Target, UPF0235 protein ENS88_08185 from a Limisphaerales bacterium: MKCLIPTSNGVLLKLKVQPRASKNQIVGLHGDYLRLRINAPPCENAANEALIEYLSEVLQCPKSRLSIVHGHKSSIKTLSITNMDLDHISSILESQISSK

Starting antibody Fv, numbered sequentially along its heavy (H:) and light (L:) chains: VH: EVQLQESGPSLVKPSQTLSLTCSVTGDSRLAGDLSWIRKFPGNKLEYMGYINSKGNTDYHPSLKSRISITRDTSKNQHYLQLSSVTTEDTATYYCANPLLYYWGEGTLVTVSA VL: DIVLTQSPATLSVTPGDSVSLSCRASQSVNRYLHWYQQKSHESPRLLIKYATTLESGIPSRFSGSGSGTDFTLSINSVETEDFGMYFCQQSYSELFTFGGGTKLEIK

A model of the two together, with the target as the first chain:
């Protein structure tokens, strides 16, 4: 997946986040970004917290594996995922897109 | 392809510091972060700790007062120090990548008077 | 700490037998459970990652199943090269833990 950049112990995930959605949803790929809709106000803390909560549920991992490393105040964000390989993350994210 | 090789003394006396080196070779974007694991007599494996590419460490709570994991990125080497050893620290010591997919050959360290 | 309990401790079999090795976690690790083989005088070798995914280069007679707390490694038609130690390991928590191992031996 173009949105995933491998690191030594995980990946960086490039995101385009749309807040104020009626539900949390992985929409699909758009260029090099994974598009997400997040059920939260567009406030930095609320949207970022909801995003981490949502993706930790999708990956079925503790939230501590996830951190925003770029774009805290932007709709374009980079998320670090640790202690999880690219193929595993890619498989989960692709299944979320195709389950529509 | 990453290759990992542990080295250091095979015999250490009680109360001394155990010191090991892990040398990393090959195509190694994965070499920046490293974990240490040991295997006791009787086949019990214990995860000891980890160092990341920024030099931050995370240690097993039972070892935290005695363990130091460091590295020299210019030499592609990682170092394990375990202070105040006892005979209960006798084990085979391994280095591995953070996901534990690639392990070194291991080195047996015996702690004996 | 998440405790992993492997059973049986020793499993004696004849080549050609099919076997199952058990790993039980003290709390849910979801799918973050991995299986390793260690033969005498060798380093651990990853067999199965994320409970069910066969690592590249591992024979298809190995398979993994389970999620949550109960996990199984299966070997369909054991070969002579399969004898050795088998360990499970969880990566759900930041503090990785290992099971006590199962020794697979001839007879």
């Amino acid at each position: 997946m173009k949105c995933l950049i491998p690191t030594s112990n995980g990946v960086l995930l490039k995101l385009k986040v749309q807040p104020r959605a009626s539900k949390n949803q992985i929409v699909g790929l758009h260029g090099d970004y994974l598009r997400l809709r997040i059920n939260a106000p567009p406030c930095e803390n609320a949207a970022n917290e909801a995003l981490i909560e949502y993706l930790s549920e999708v990956l079925q991992c503790p939230k501590s594996r996830l951190s925003i490393v770029h774009g805290h105040k932007s709709s374009i964000k980079t998320l670090s995922i640790t202690n999880m390989d690219l193929d595993h993350i890619s498989s989960i994210l692709e299944s979320q897109i195709s389950s529509k | 392809e990453v290759q990992l090789q542990e080295s250091g003394p095979s015999l250490v006396k009680p109360s001394q510091t155990l010191s090991l080196t892990c040398s990393v070779t090959g195509d190694s974007r994965l070499a920046g972060d490293l974990s240490w694991i040991r295997k006791f007599p009787g086949n019990k494996l214990e995860y000891m700790g980890y160092i990341n590419s920024k030099g931050n460490t995370d240690y097993h709570p039972s070892l935290k007062s005695r363990i130091s994991i460091t590295r020299d990125t210019s030499k592609n080497q990682h170092y394990l120090q375990l202070s105040s050893v006892t005979t209960e620290d006798t084990a085979t010591y391994y280095c591995a990548n953070p996901l534990l997919y690639y392990w070194g050959e291991g080195t047996l360290v015996t702690v004996s008077a | 700490d998440i405790v992993l309990t492997q059973s049986p401790a020793t499993l004696s079999v004849t080549p050609g037998d099919s076997v199952s090795l058990s790993c039980r976690a003290s709390q849910s690790v979801n799918r973050y459970l991995h299986w390793y083989q260690q033969k005498s005088h060798e380093s651990p070798r990853l067999l199965i990652k994320y409970a069910t995914t066969l690592e590249s280069g591992i024979p298809s007679r190995f398979s993994g199943s389970g999620s949550g707390t109960d996990f199984t490694l299966s070997i369909n038609s054991v070969e002579t090269e399969d004898f050795g130690m088998y360990f499970c390991q969880q990566s759900y928590s930041e503090l990785f833990t290992f099971g006590g191992g199962t020794k697979l031996e001839i007879k």

All structures and effects on binding were predicted computationally, and none was confirmed by experiment.

## Variant 1: CDR-L3

For the L:F96N variant, the interface was predicted to bind better. The phenylalanine had packed against target N83 (target residues carry no prefix), whereas the smaller asparagine only grazed it. Meanwhile, H:L99 gained packing on M84, so removing the ring may have let the neighboring loop settle closer. This variant became the parent sequence.

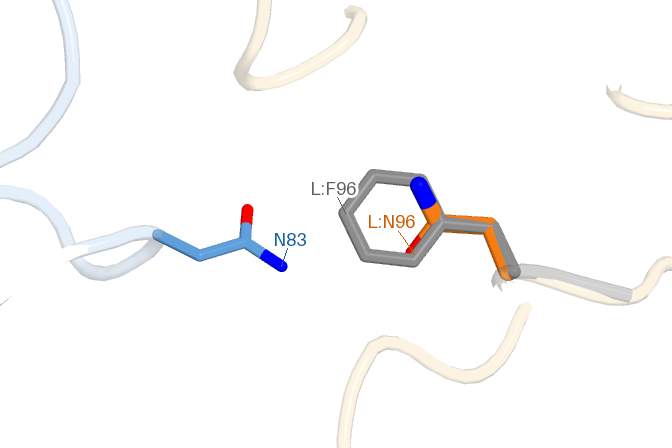
L:F96N beside target N83, with the old side chain gray, the new one orange and target residues blue. Each close-up shows one of several predicted models, with close polar atoms joined by dashes; the description keeps to bonds found in a majority of the models.

## Variant 2: Four tyrosines

The predicted effect of H:Y101T, L:Y32W, L:Y50F and L:Y92K on binding was strongly detrimental. In the parent sequence, H:Y101 and L:Y50 had hydrogen-bonded to the side chain and backbone of D85, respectively. L:Y32 had packed on Q60, C61, M84 and H88, and L:Y92 on C61 and P62. The variant had no reliable pose, so no single mutation could be blamed, and it was discarded.

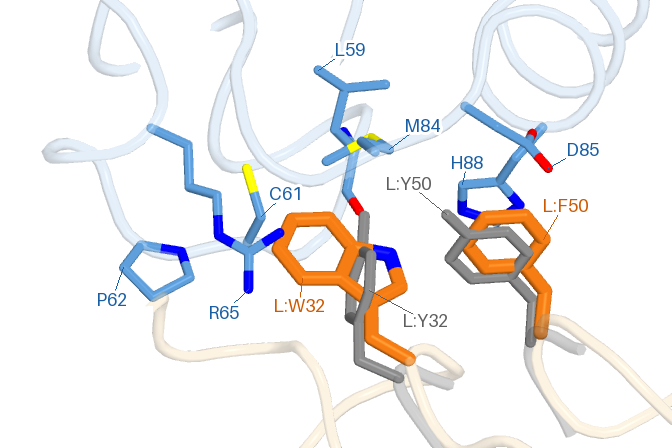
L:Y32W and L:Y50F, laid onto the earlier design's pose, near target L59, M84, D85 and H88.

## Variant 3: Polar side chains

For the binder carrying H:D33E, L:N30D, L:R31N and L:N96T, predicted association was heavily disfavored relative to the parent sequence, which was kept. H:D33 had hydrogen-bonded to S8, L:N30 to the Q60 backbone and L:R31 to Q60. Unlike asparagine, a charged aspartate cannot donate a side-chain hydrogen bond, which might have mattered at L:30, but no dependable pose emerged to check this.

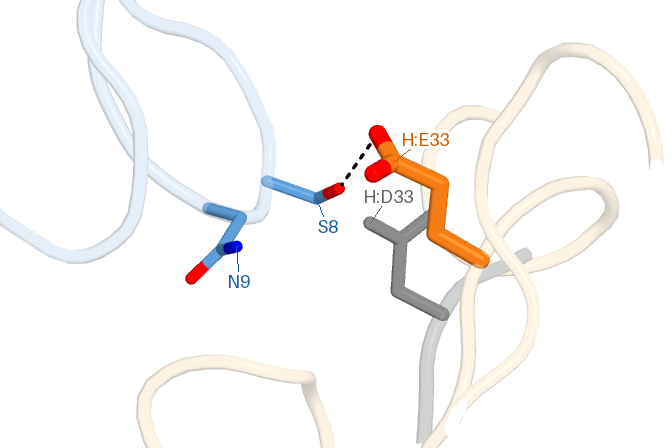
H:D33E near target S8 and N9.

## Variant 4: CDR-H3

With H:L99I in place, the binder was expected to bind far more loosely. Leucine had packed on N83, M84 and D85, while isoleucine reached N9 and N83. L:R31 also lost its hydrogen bond to Q60. The two isomers are similarly hydrophobic, so shape was the likely issue: isoleucine branches nearer the backbone. Leucine was retained.

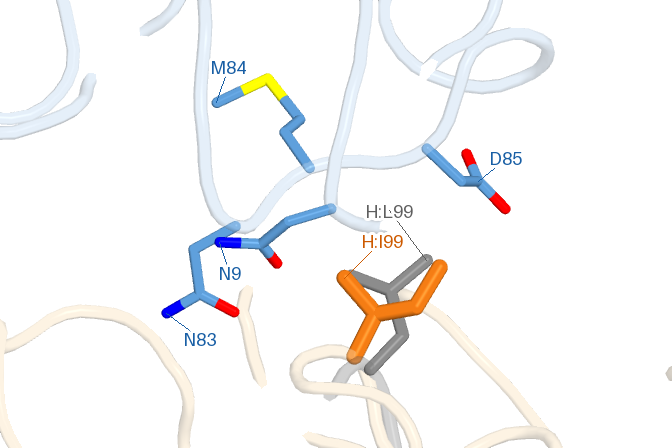
H:L99I with target N9, N83, M84 and D85.

## Variant 5: Two hydroxyl groups

Given L:Y32F and L:Y92F, predicted binding rose. L:F32 still packed on Q60, C61 and M84, but lost the tyrosine's hydrogen bond to the L59 backbone and its packing on H88. L:F92 lost C61 but kept its packing on P62 and its backbone hydrogen bond to R65. L:R31 also lost its hydrogen bond to Q60 and its packing on H88.

These losses did not explain the gain, although plain rings may be easier to bury against a partly nonpolar surface. Both mutations entered the parent sequence.

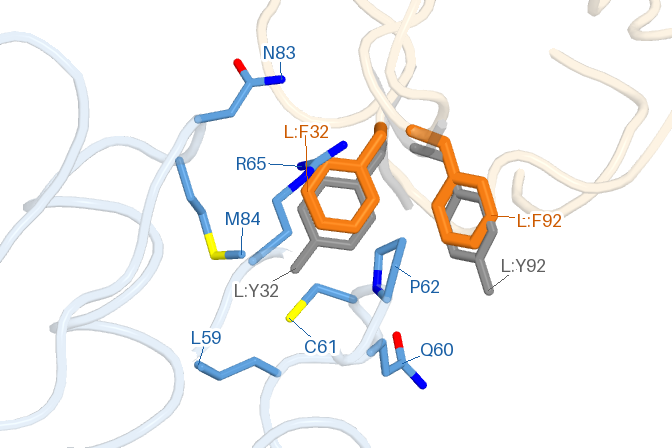
L:Y32F and L:Y92F near target L59, Q60, C61, P62, R65 and M84.

## Variant 6: CDR-L2

For the L:Y50L variant, the interface was predicted to bind far worse. Tyrosine had hydrogen-bonded to the D85 backbone while packing on D85 and H88. Leucine offers neither a hydroxyl nor a flat ring, and no convincing pose was found with it. The mutation was rejected.

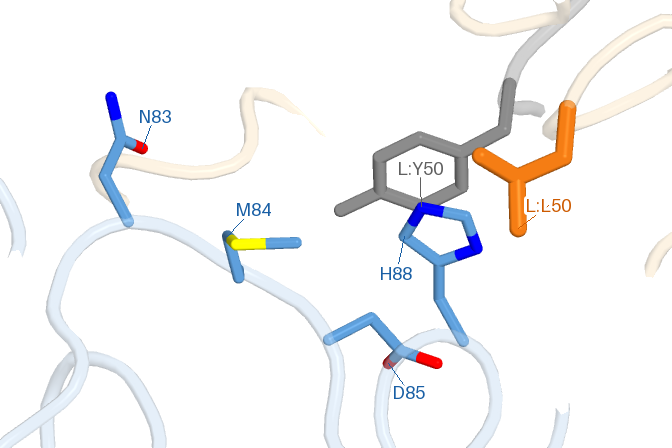
L:Y50L near target M84, D85 and H88.

## Variant 7: Two heavy-chain loops

The computed effect of H:D33E and H:L99N on binding was severely detrimental. Glutamate lengthened the side chain that had bonded to S8, and asparagine put a polar amide where leucine had packed on N83, M84 and D85. Either could have contributed, and the pose was too uncertain to say more. Neither was kept.

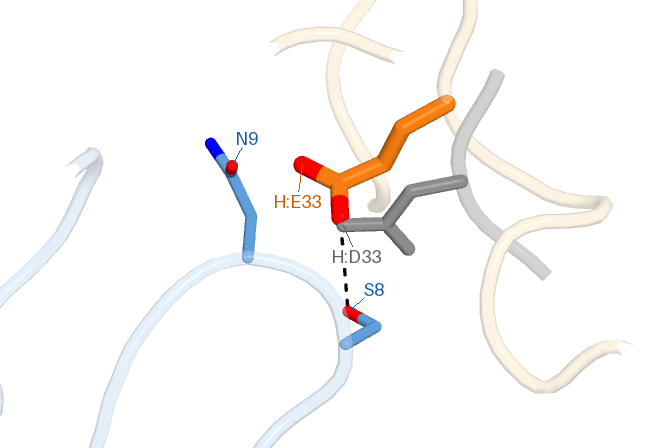
H:D33E beside target S8 and N9.

## Variant 8: CDR-H1 and CDR-L1

For the binder carrying H:L30E, H:D33H, L:N30H and L:R31Q, modelled association was strongly disfavored, and the parent sequence stood. H:H33 still packed on S8 and hydrogen-bonded to its backbone, but H:E30 lost the leucine's faint contact there, and H:P98 no longer packed on N9. L:H30 packed on Q60 without the asparagine's hydrogen bond, while L:Q31 only brushed Q60 and H88. Weaker anchoring at both sites was a plausible cause.

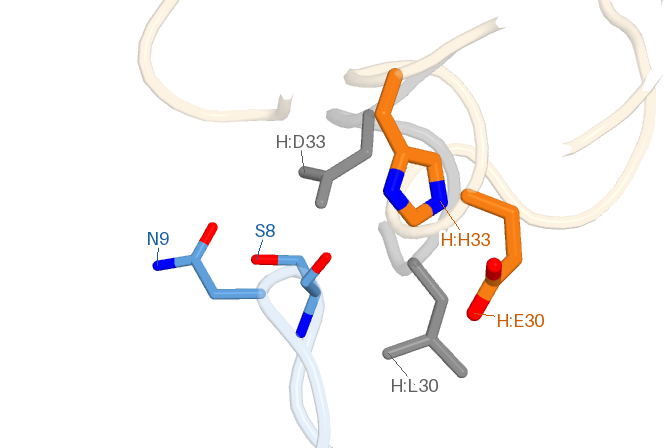
H:D33H and H:L30E near target S8 and N9.

## Variant 9: CDR-H3 and CDR-L1

Once H:L99N and L:R31H were introduced, the binder was expected to bind more loosely. Where arginine had only grazed Q60, L:H31 packed on and hydrogen-bonded to both Q60 and H88. However, H:N99 made no lasting target contact, and H:D33 lost its packing on S8. The new bonds apparently did not make up for these losses, and the pair was dropped.

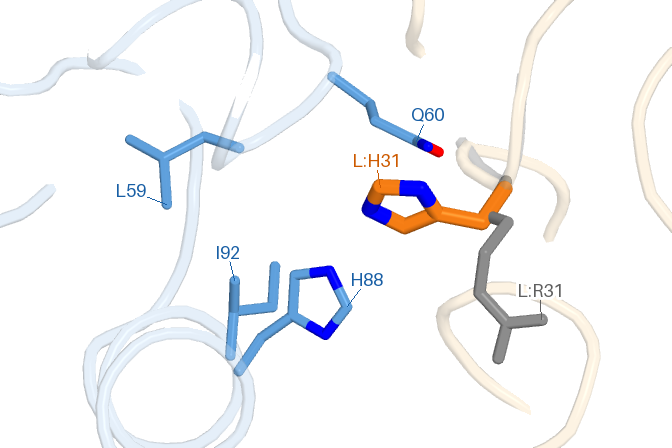
L:R31H with target L59, Q60 and H88.

## Variant 10: An amide in CDR-L2

Given L:Y50N, predicted binding dropped sharply. Asparagine hydrogen-bonded to D85 and H88 and packed on H88, which L:F32 now reached too. Gone were the tyrosine's bond to the D85 backbone and its packing on that residue. Together with L:Y50L, this suggested that the site needed a long, flat ring with a polar tip. Tyrosine stayed.

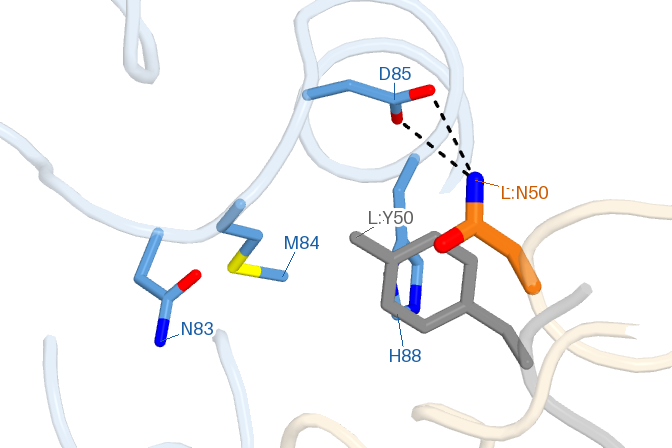
L:Y50N near target M84, D85 and H88.

## Variant 11: Loops and framework

For the variant with H:P98Q, L:N30E, L:K49H and L:Y50H, the interface was predicted to bind much worse. The framework residue L:K49 had formed salt bridges with D85 and D87, which a shorter, mostly neutral histidine would struggle to maintain. The residues contacting N9 and the Q60 and D85 backbones changed too. No trustworthy pose emerged, the cause remained unresolved, and the variant was set aside.

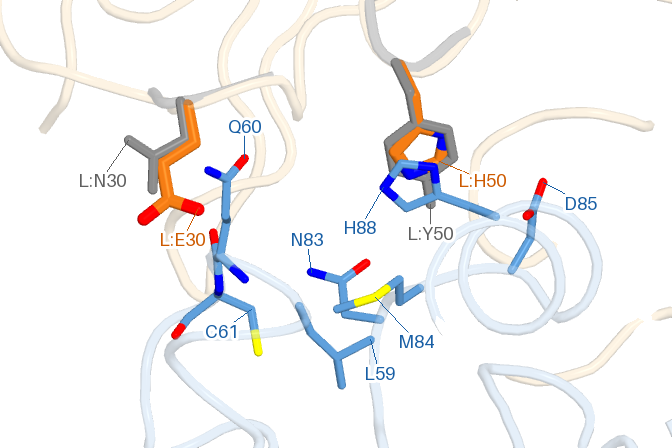
L:Y50H and L:N30E, laid onto the earlier design's pose, near target Q60, D85 and H88.

## Variant 12: Four loops

The predicted effect of H:P98S, L:R31K, L:T52S and L:E94D on binding was favorable. Glutamate at L:94 had made no stable contact, but the shorter aspartate formed a salt bridge with R65 and a hydrogen bond to N83. H:S98 lightly touched S8, N9 and N83 where proline had packed on N9, and H:D33 now bonded to and packed on N9. L:K31 and L:S52 made no persistent contact.

The new polar contacts offered a plausible explanation, though no mutation was tested alone. All four entered the parent sequence.

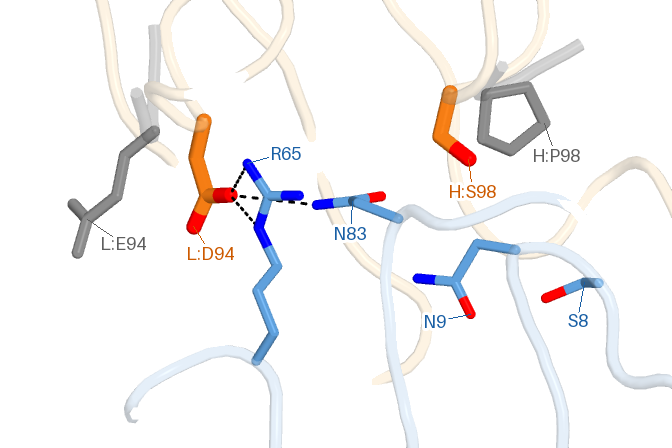
H:P98S and L:E94D with target S8, N9, R65 and N83.

## Variant 13: Beside target N9

For the binder carrying H:D33L and H:S98N, predicted association was greatly disfavored relative to the parent sequence. H:L33 packed on S8 and N9 but could not replace the aspartate's hydrogen bond to N9. H:N98 lost the serine's light contacts, and L:D94 lost its bond to N83. Packing seemed a poor substitute for these polar contacts, and both mutations were discarded.

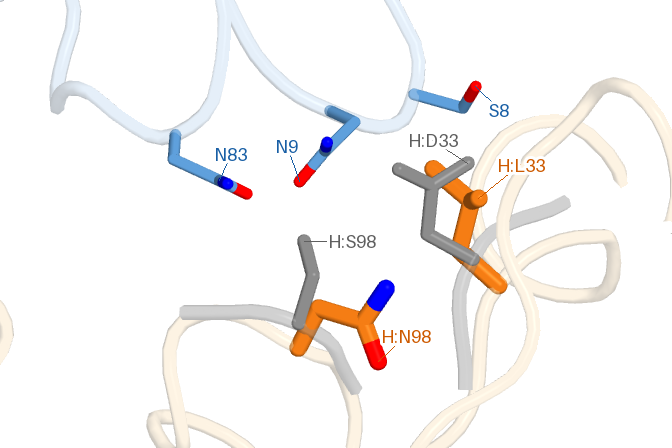
H:D33L and H:S98N near target S8, N9 and N83.

## Variant 14: Beside target P62

With L:F92M in place, the binder was expected to bind about as before. Methionine preserved both the packing on P62 and the hydrogen bond to R65, which came from the binder's backbone. A nonpolar side chain without a ring therefore seemed sufficient. With no clear gain, phenylalanine remained.

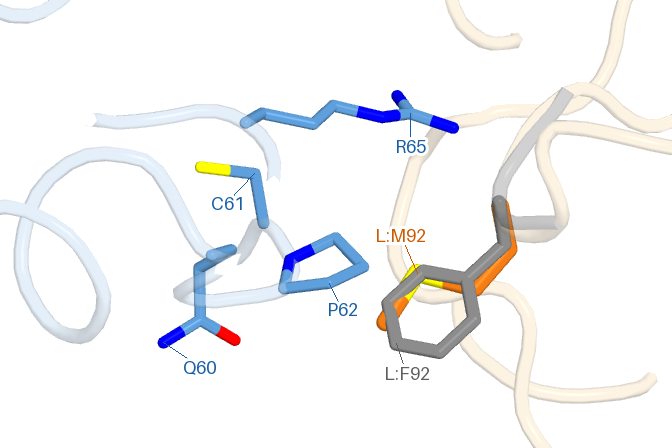
L:F92M near target C61, P62 and R65.

## Variant 15: Beside target R65

Given L:S91R, predicted binding fell steeply. The backbone hydrogen bond to R65 survived, H:S98 gained a bond to N9, and L:Y50 gained packing on M84. However, L:D94 lost its salt bridge with R65, H:D33 its bond to N9, and H:L99 its packing on M84. A bulky positive side chain near R65 probably disturbed its neighbors, and serine was kept.

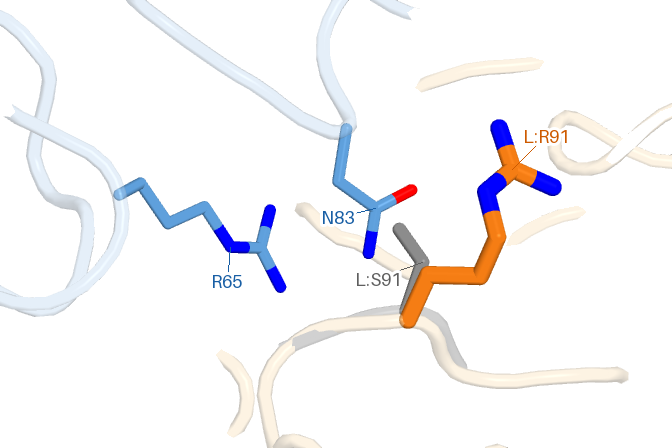
L:S91R with target R65 and N83.

## The resulting design

The best design was variant 12, which carried H:P98S, L:R31K, L:Y32F, L:T52S, L:Y92F, L:E94D and L:F96N. It had a confidently modelled interface and was predicted to bind far better than the starting antibody.

Final sequence: VH: EVQLQESGPSLVKPSQTLSLTCSVTGDSRLAGDLSWIRKFPGNKLEYMGYINSKGNTDYHPSLKSRISITRDTSKNQHYLQLSSVTTEDTATYYCANSLLYYWGEGTLVTVSA VL: DIVLTQSPATLSVTPGDSVSLSCRASQSVNKFLHWYQQKSHESPRLLIKYASTLESGIPSRFSGSGSGTDFTLSINSVETEDFGMYFCQQSFSDLNTFGGGTKLEIK

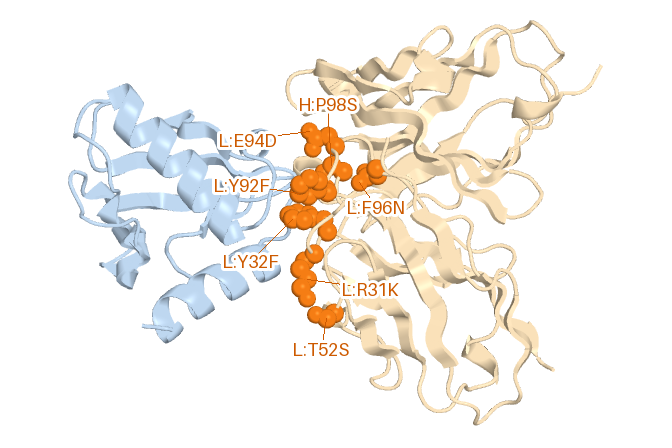
The final complex, with the target pale blue, the binder pale orange and side chains that differ from the start as orange spheres.

Around target N83, M84 and D85, the predictions favored tyrosine at L:50 and leucine at H:99, with H:Y101 hydrogen-bonding to D85 and L:K49 pairing with its charge. Along Q60 to P62, they favored phenylalanine at L:32 and phenylalanine or methionine at L:92, beside the hydrogen bond from L:N30. Near R65 and N83, they favored small polar residues: L:S91, L:D94 and L:N96. At N9, the preferred arrangement was H:D33 beside H:S98. Many of these preferences rested on grouped mutations and were therefore less certain.

The clearest changes to avoid, each predicted to be very costly alone, were leucine or asparagine at L:50, isoleucine at H:99 and arginine at L:91.